Design review of a nanobody against ZapA

The binder, a nanobody, covered a largely helical surface of the bacterial cell division protein ZapA, where a hydrophobic patch lay between acidic side chains and a short loop. Structures and binding effects alike were computed, not measured.

Target sequence: MAQVDITIHGRRYGISCQDGQEQRVSDLSRYVDERLHDIASAGAAASESHLLVLTTLMLADEIFDLRADLDNLGGQVRNDESAREEEALIIEAIDTLAGRIDTIAKRIQNL

Starting binder: QVQLQESGGGLVQPGGSLRLSCAASGTTFRYRAMGWYRQAPGKERELVASIVGKLITKYAESVEGRFTISRDNVKNTLYLQMNSLKPEDTAMYYCRDITSDSWGQGTQVTVSS

Modelled complex:
Amino acid sequence: MAQVDITIHGRRYGISCQDGQEQRVSDLSRYVDERLHDIASAGAAASESHLLVLTTLMLADEIFDLRADLDNLGGQVRNDESAREEEALIIEAIDTLAGRIDTIAKRIQNL
Amino acid sequence: QVQLQESGGGLVQPGGSLRLSCAASGTTFRYRAMGWYRQAPGKERELVASIVGKLITKYAESVEGRFTISRDNVKNTLYLQMNSLKPEDTAMYYCRDITSDSWGQGTQVTVSS
């Protein structure tokens, strides 16, 4: 079990993760923090809690867009068993990423 | 490098409408934070409306209900629909890519009888 310190909106958090996942957690935190900074800079949030909610919604919308993009691509290759297997693996990888991002967002709320 | 070009300004009577356009060049327009700002003579530049991604918008209180910000991610174009225009809306209007802090040259909007 490894520990990673991340910074979101200037606040530090200790995140426990599997050994070898430290860089992944750091990369995810940077991605989240960049989206948060855009929303804050646009003046759309009334509070830090509101800012986190908006950031979470924007990330979820991005996931929905990516799923729609994959569905369109998968529709073009639906009659190929190999392409169907690749599609399923891609969808599973995206769902896994979405779940990990959602967990991180919930931990940020528990400050 | 983000480059921004505004168009659609002009002279209009009170109660009229204009639609401003801002053509953007850049890599990931779909999720960028974009905004319209304005500067009247002798005043500071102020936020009129902003949009982040497709869902998150903010309007200045003075324009809420009259102006609508939108984006077309296929054309990489940001819009500001301005309805029920008032003389107080007279200003130079600037497009901004908030993510990169890049500005357009501005387009003049003049509302007068």

Numbering runs sequentially along each chain, not by an antibody scheme. At the start, CDR2 covered the target's hydrophobic I39, L54 and M58 and reached D61 and D65. CDR1 met target D38, E62, D65 and D69, and CDR3 lay against D38, S41 and A42. Each trial altered the template, meaning the best design so far.

The first trial was T99H in CDR3, where threonine touched and hydrogen-bonded to target D38. Predicted affinity did not depart from the template's. Histidine made the same contacts, apparently an even exchange, and was not kept.

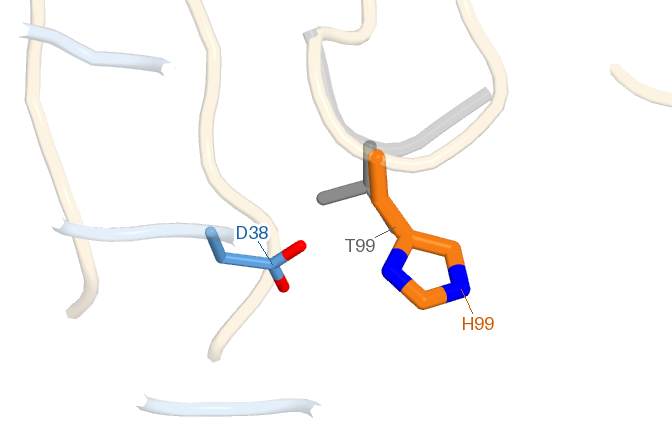
T99H beside target D38, with the old side chain gray, the new one orange and target residues blue. These views use one predicted model apiece and draw its polar contacts as dashes; the text follows the consensus of the predictions, so the two can differ.

S50N changed a CDR2 serine that rested on target A42 and hydrogen-bonded to its backbone. Introducing it increased predicted affinity, and it entered the template. Asparagine kept both contacts, so the gain may reflect a better reach to that backbone.

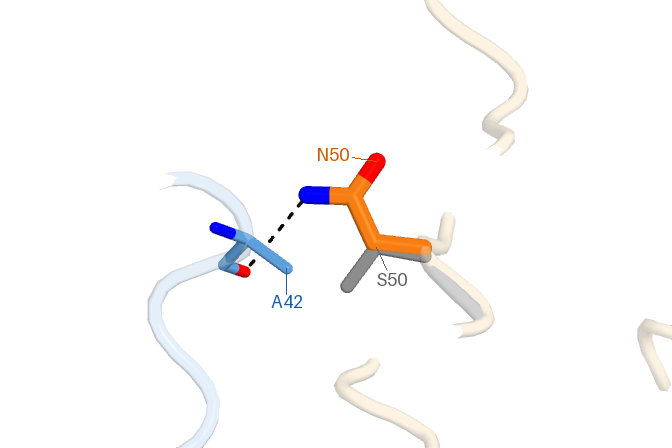
S50N beside target A42.

V52K/I98N replaced a valine lying against target D38, I39 and M58 and an isoleucine against A42. Relative to the template, the variant was predicted to bind far worse, and it could not be placed reliably. Burying lysine in the hydrophobic patch was a plausible cost, though neither substitution was tested alone.

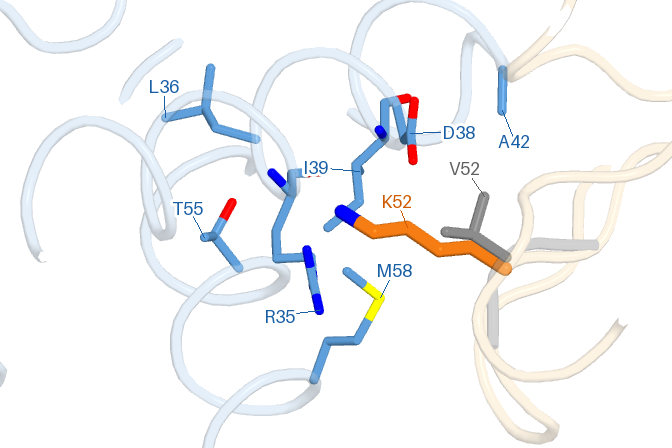
V52K, laid onto the earlier pose, among target residues including D38, I39 and M58.

L55W/T99H changed a CDR2 leucine that touched target D61, along with the threonine at D38. Predicted binding rose, and both were carried forward. Tryptophan reached target L54 and L57, while histidine kept the D38 contacts. Since T99H alone had been neutral, wider hydrophobic coverage by tryptophan probably supplied the gain.

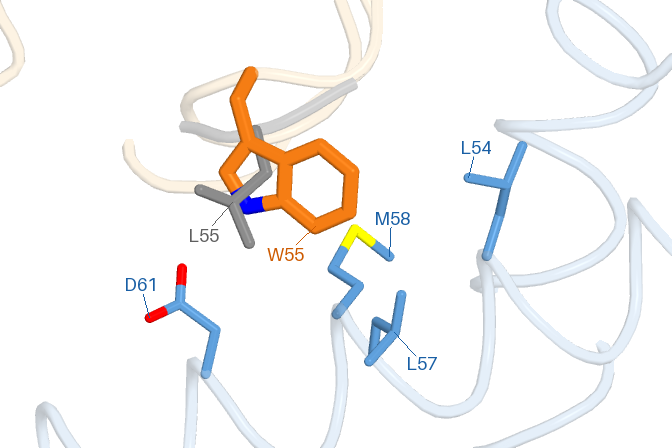
L55W with target L54, L57, M58 and D61.

Next came Y31L/A33R/N50D/K54Q. Binder Y31 had touched target E62 and hydrogen-bonded to D65, A33 had met D38, N50 had held A42, and K54 had formed salt bridges with D61 and D65. Predicted affinity declined steeply. Leucine lost steady contact, arginine stayed against D38, aspartate only grazed A42, and glutamine offered neutral hydrogen bonds in place of the bridges. Binder V52 and I56 also lost hydrophobic contacts, so the cost may have been shared.

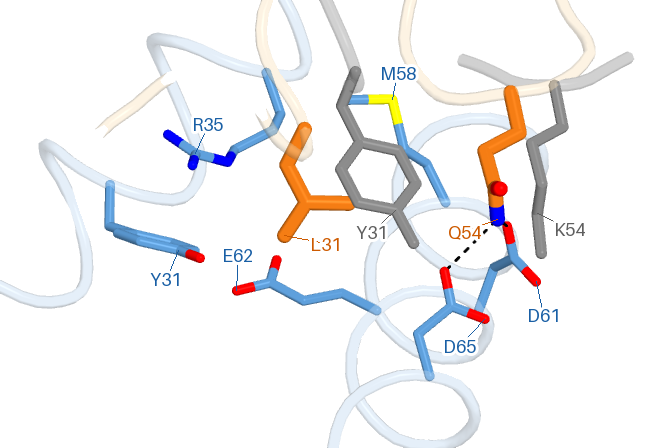
Y31L and K54Q near target residues including D61, E62 and D65.

V52L/K54L enlarged the valine over target I39 and M58 and removed the lysine bridging D61 and D65. The pair greatly decreased predicted affinity, leaving no dependable model of the complex. Crowding at binder position 52, lost charge pairing at 54, or both could explain it.

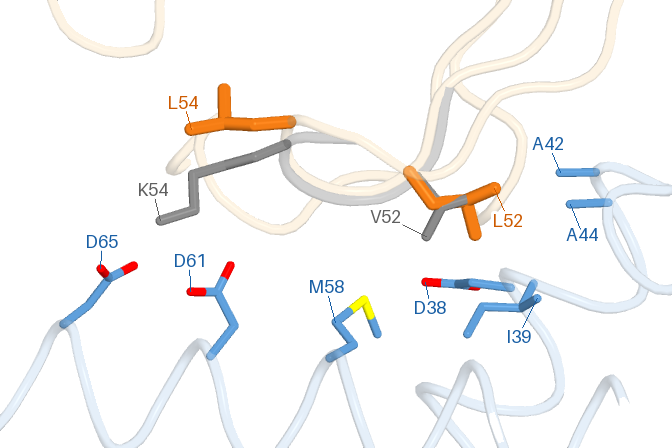
V52L and K54L, laid onto the earlier pose, near target residues including I39, M58, D61 and D65.

N50W replaced the asparagine bonded to the backbone of target A42. The variant was expected to bind far worse than the template, and its placement was uncertain. A rigid indole was probably too large for a spot that had accommodated small polar side chains.

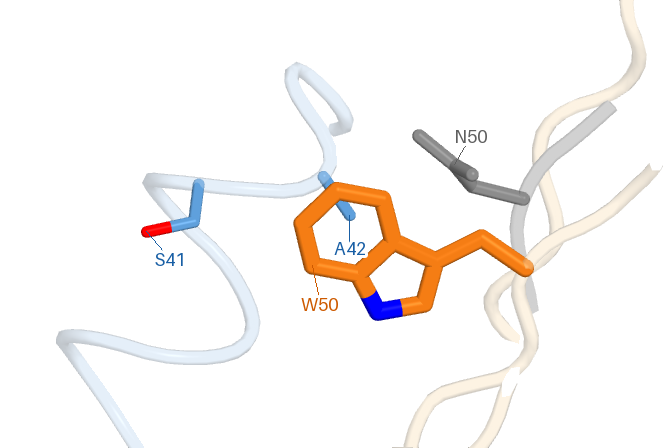
N50W beside target S41 and A42.

A33Y put a ring where a CDR1 alanine touched target D38. Modelled binding dropped. Tyrosine kept that contact and reached S41 and A42, hydrogen-bonding to their backbones, but binder N50 and I98 lost their hold on A42. The new contacts seemed to displace more useful ones.

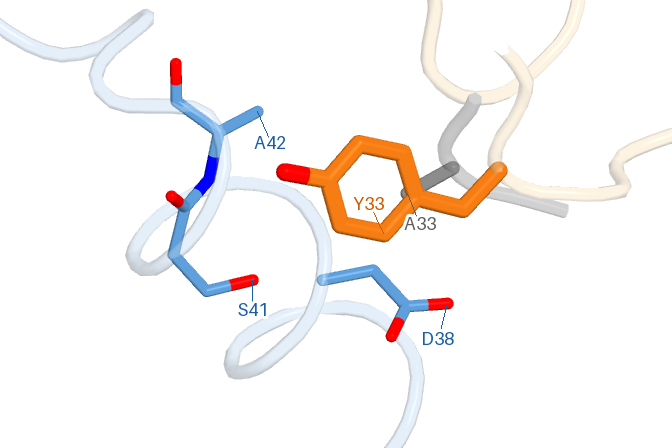
A33Y with target D38, S41 and A42.

R30S/Y31R/N50G/G53V altered the arginine paired with target D65 and D69, the tyrosine at E62 and D65, the asparagine at A42, and a glycine skimming M58. Predicted affinity fell far below the template's. Valine settled against M58, but the other three made no lasting contact, and binder K54 lost its bridge to D61. Shedding so many polar interactions probably outweighed the added packing.

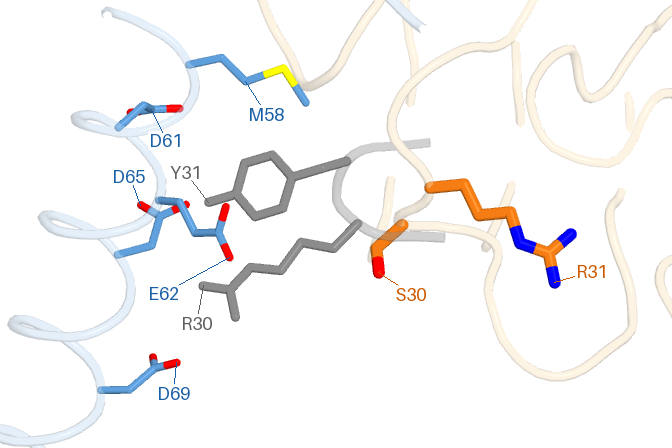
R30S and Y31R near target residues including E62, D65 and D69.

I56W replaced the CDR2 isoleucine seated on target I39, L54 and M58. Introducing it sharply decreased predicted affinity. Tryptophan lay instead against target A42, G43 and A44, suggesting that it could not fit the hydrophobic patch and left it poorly covered.

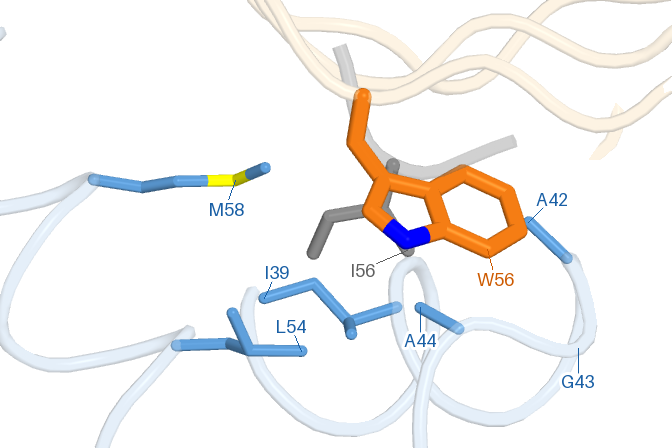
I56W with target I39, A42, G43, A44, L54 and M58.

Y31I/N50A/K54D/I98L changed the binder's contacts with target E62 and D65, A42, the D61 and D65 pair, and S41 and A42, respectively. The variant was predicted to bind far worse. Isoleucine made no stable contact, and alanine and leucine touched A42 without hydrogen bonds. Binder R32 gained a salt bridge to D38 but approached the like-charged target R35. The new aspartate sat near D61 and D65, a likely but unisolated source of repulsion.

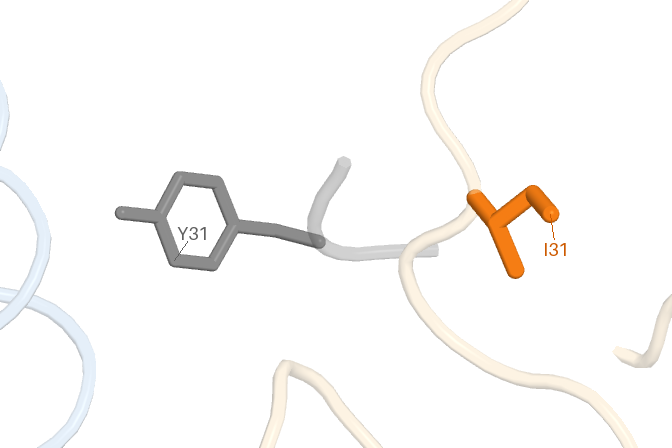
Y31I, with the old binder laid onto the new pose and no target residue close enough to draw.

I98D put an acid in place of the CDR3 isoleucine on target S41 and A42. Computed binding dropped. Aspartate made no persistent contact, and binder I56 lost target L54. A short, charged side chain presumably could not replace the nonpolar packing.

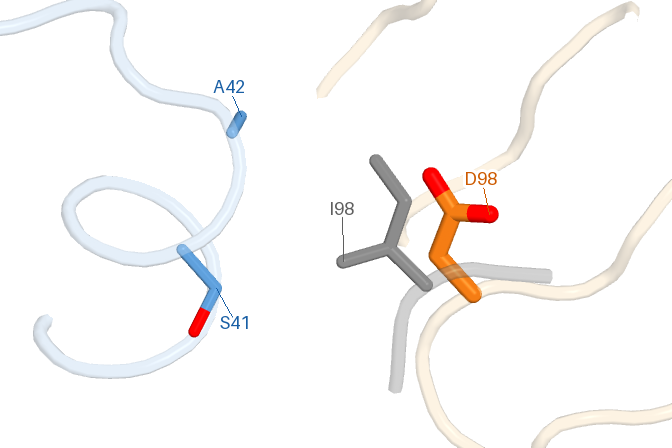
I98D beside target S41 and A42.

Y31F/G53E changed the tyrosine at target E62 and D65 and the glycine near M58. Predicted affinity stayed about level, and neither was kept. Phenylalanine retained only E62, glutamate lay against M58, and a few contacts elsewhere lapsed, including binder R30's bridge to D69. That bridge and the tyrosine's hydrogen bond appeared dispensable, unless the new packing offset them.

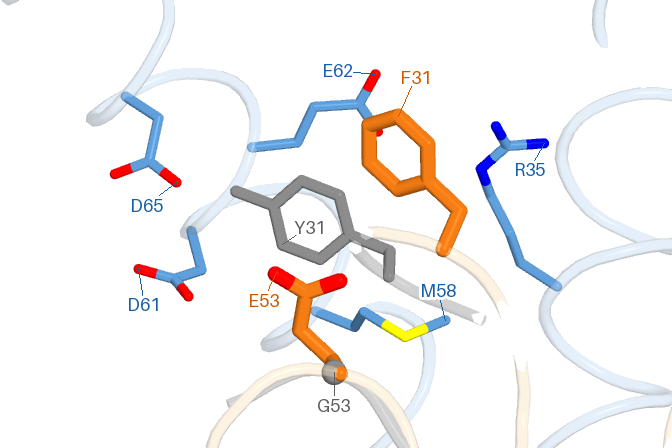
Y31F and G53E near target residues including M58, E62 and D65.

Y31K/K54H/T57Y/I98K altered that same tyrosine, the lysine bridging target D61 and D65, a threonine grazing A44, and the isoleucine on S41 and A42. Together they greatly decreased predicted affinity. Binder K31 took over both salt bridges, H54 and Y57 made only glancing contact, and K98 touched S41 alone. Supplying the charge from another position was apparently not enough in this combination.

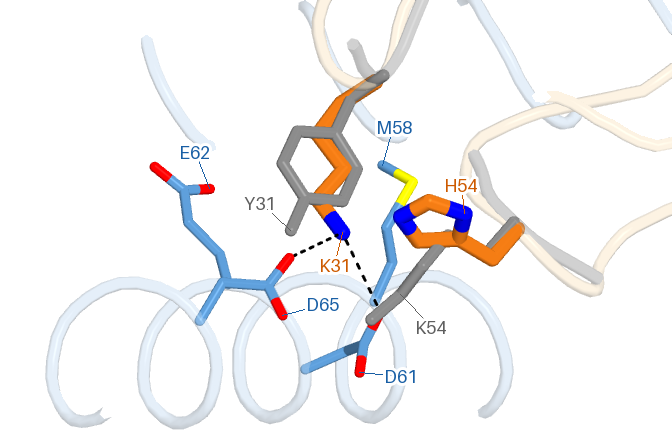
Y31K and K54H with target M58, D61, E62 and D65.

T28D changed a CDR1 threonine with no regular target contact. The variant was expected to bind about as well as the template, which stayed unchanged. Aspartate also remained clear of the target, probably too distant for its charge to matter.

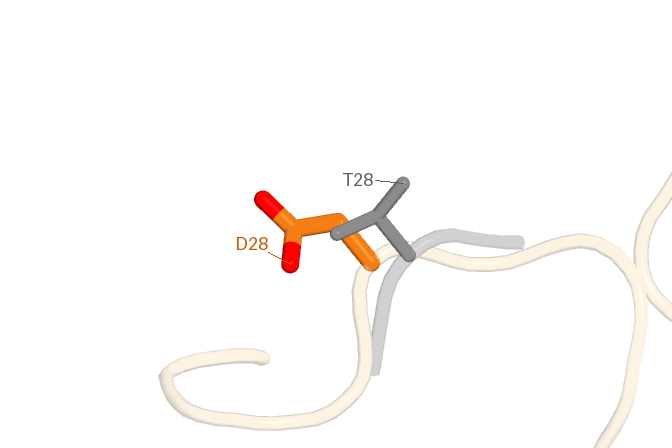
T28D, with no target residue close enough to draw.

R32P/V52A/G53Y/I98L replaced a CDR1 arginine without steady contact, the valine on target D38, I39 and M58, the glycine near M58, and the isoleucine on S41 and A42. Predicted binding rose, and all four joined the template. Tyrosine covered target M58, D61 and E62 and hydrogen-bonded to D61, while alanine kept I39, leucine kept S41, and proline brushed D38. CDR1 contacts shifted: binder F29 gained E34 and the A33 backbone bonded to D38, while R30 lost D69 and Y31 lost E62 and D65. The smaller residue at 52 may have made room for the ring at 53, but no substitution was isolated.

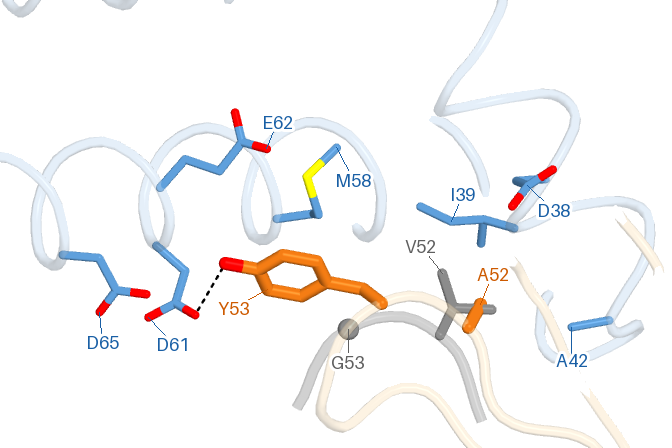
V52A and G53Y among target residues including I39, M58, D61 and E62.

F29Y/Y31D/W55F/I56F changed the phenylalanine on target E34 and R35, the tyrosine now skimming D38, the tryptophan touching L57 and bonded to D61, and the isoleucine on I39 and L54. Predicted affinity declined. Binder Y29 added a D38 contact, D31 sat marginally against that acid, and F56 kept isoleucine's partners. F55 lost L57 and the hydrogen bond, a plausible cause among several.

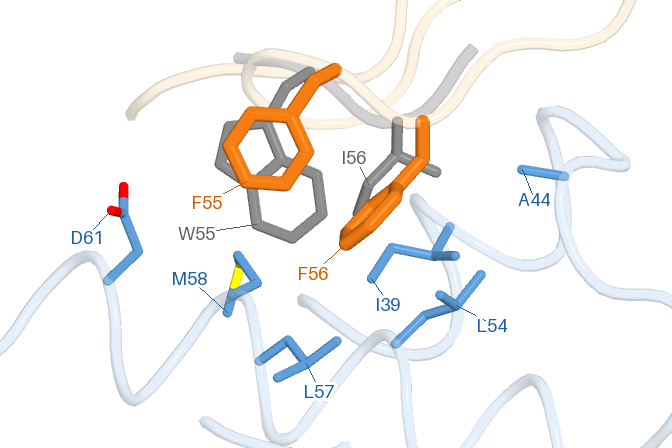
W55F and I56F near target residues including I39, L54, L57 and D61.

The best design overall carried R32P/S50N/V52A/G53Y/L55W/I98L/T99H. It was predicted to bind far better than the starting nanobody, with a confidently modelled interface.

Final binder: QVQLQESGGGLVQPGGSLRLSCAASGTTFRYPAMGWYRQAPGKERELVANIAYKWITKYAESVEGRFTISRDNVKNTLYLQMNSLKPEDTAMYYCRDLHSDSWGQGTQVTVSS

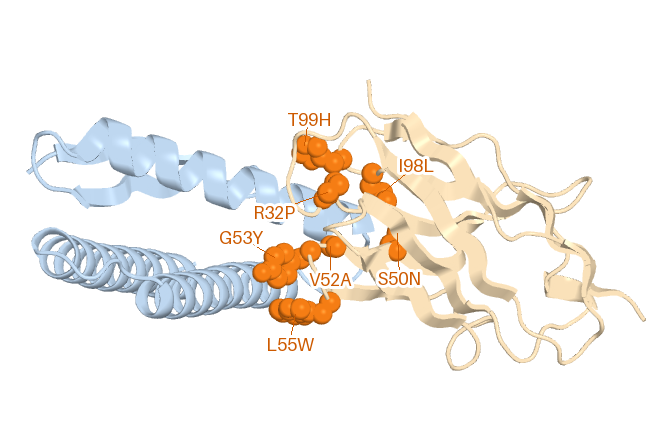
The final complex, with the target pale blue, the binder pale orange and side chains that differ from the start as orange spheres.

The predictions favored a CDR2 that covered the target's hydrophobic patch and paired with its acidic edge. That meant a small nonpolar residue at binder position 52 and isoleucine at 56 over target I39 and L54, tryptophan at 55 reaching L57, and, in the best combination, tyrosine at 53 across M58, D61 and E62. Lysine at 54 bridged target D61 and D65; every variant lacking it fared far worse, though all carried other substitutions.

Around that core, the models favored asparagine at binder position 50 for the target's A42 backbone, alanine at 33 and a hydrogen-bonding residue at 99 for D38, and an aliphatic side chain at 98 beside S41. They argued against tryptophan at 50 or 56, tyrosine at 33 and aspartate at 98, and, less directly, against larger side chains at 52 or an acid at 54.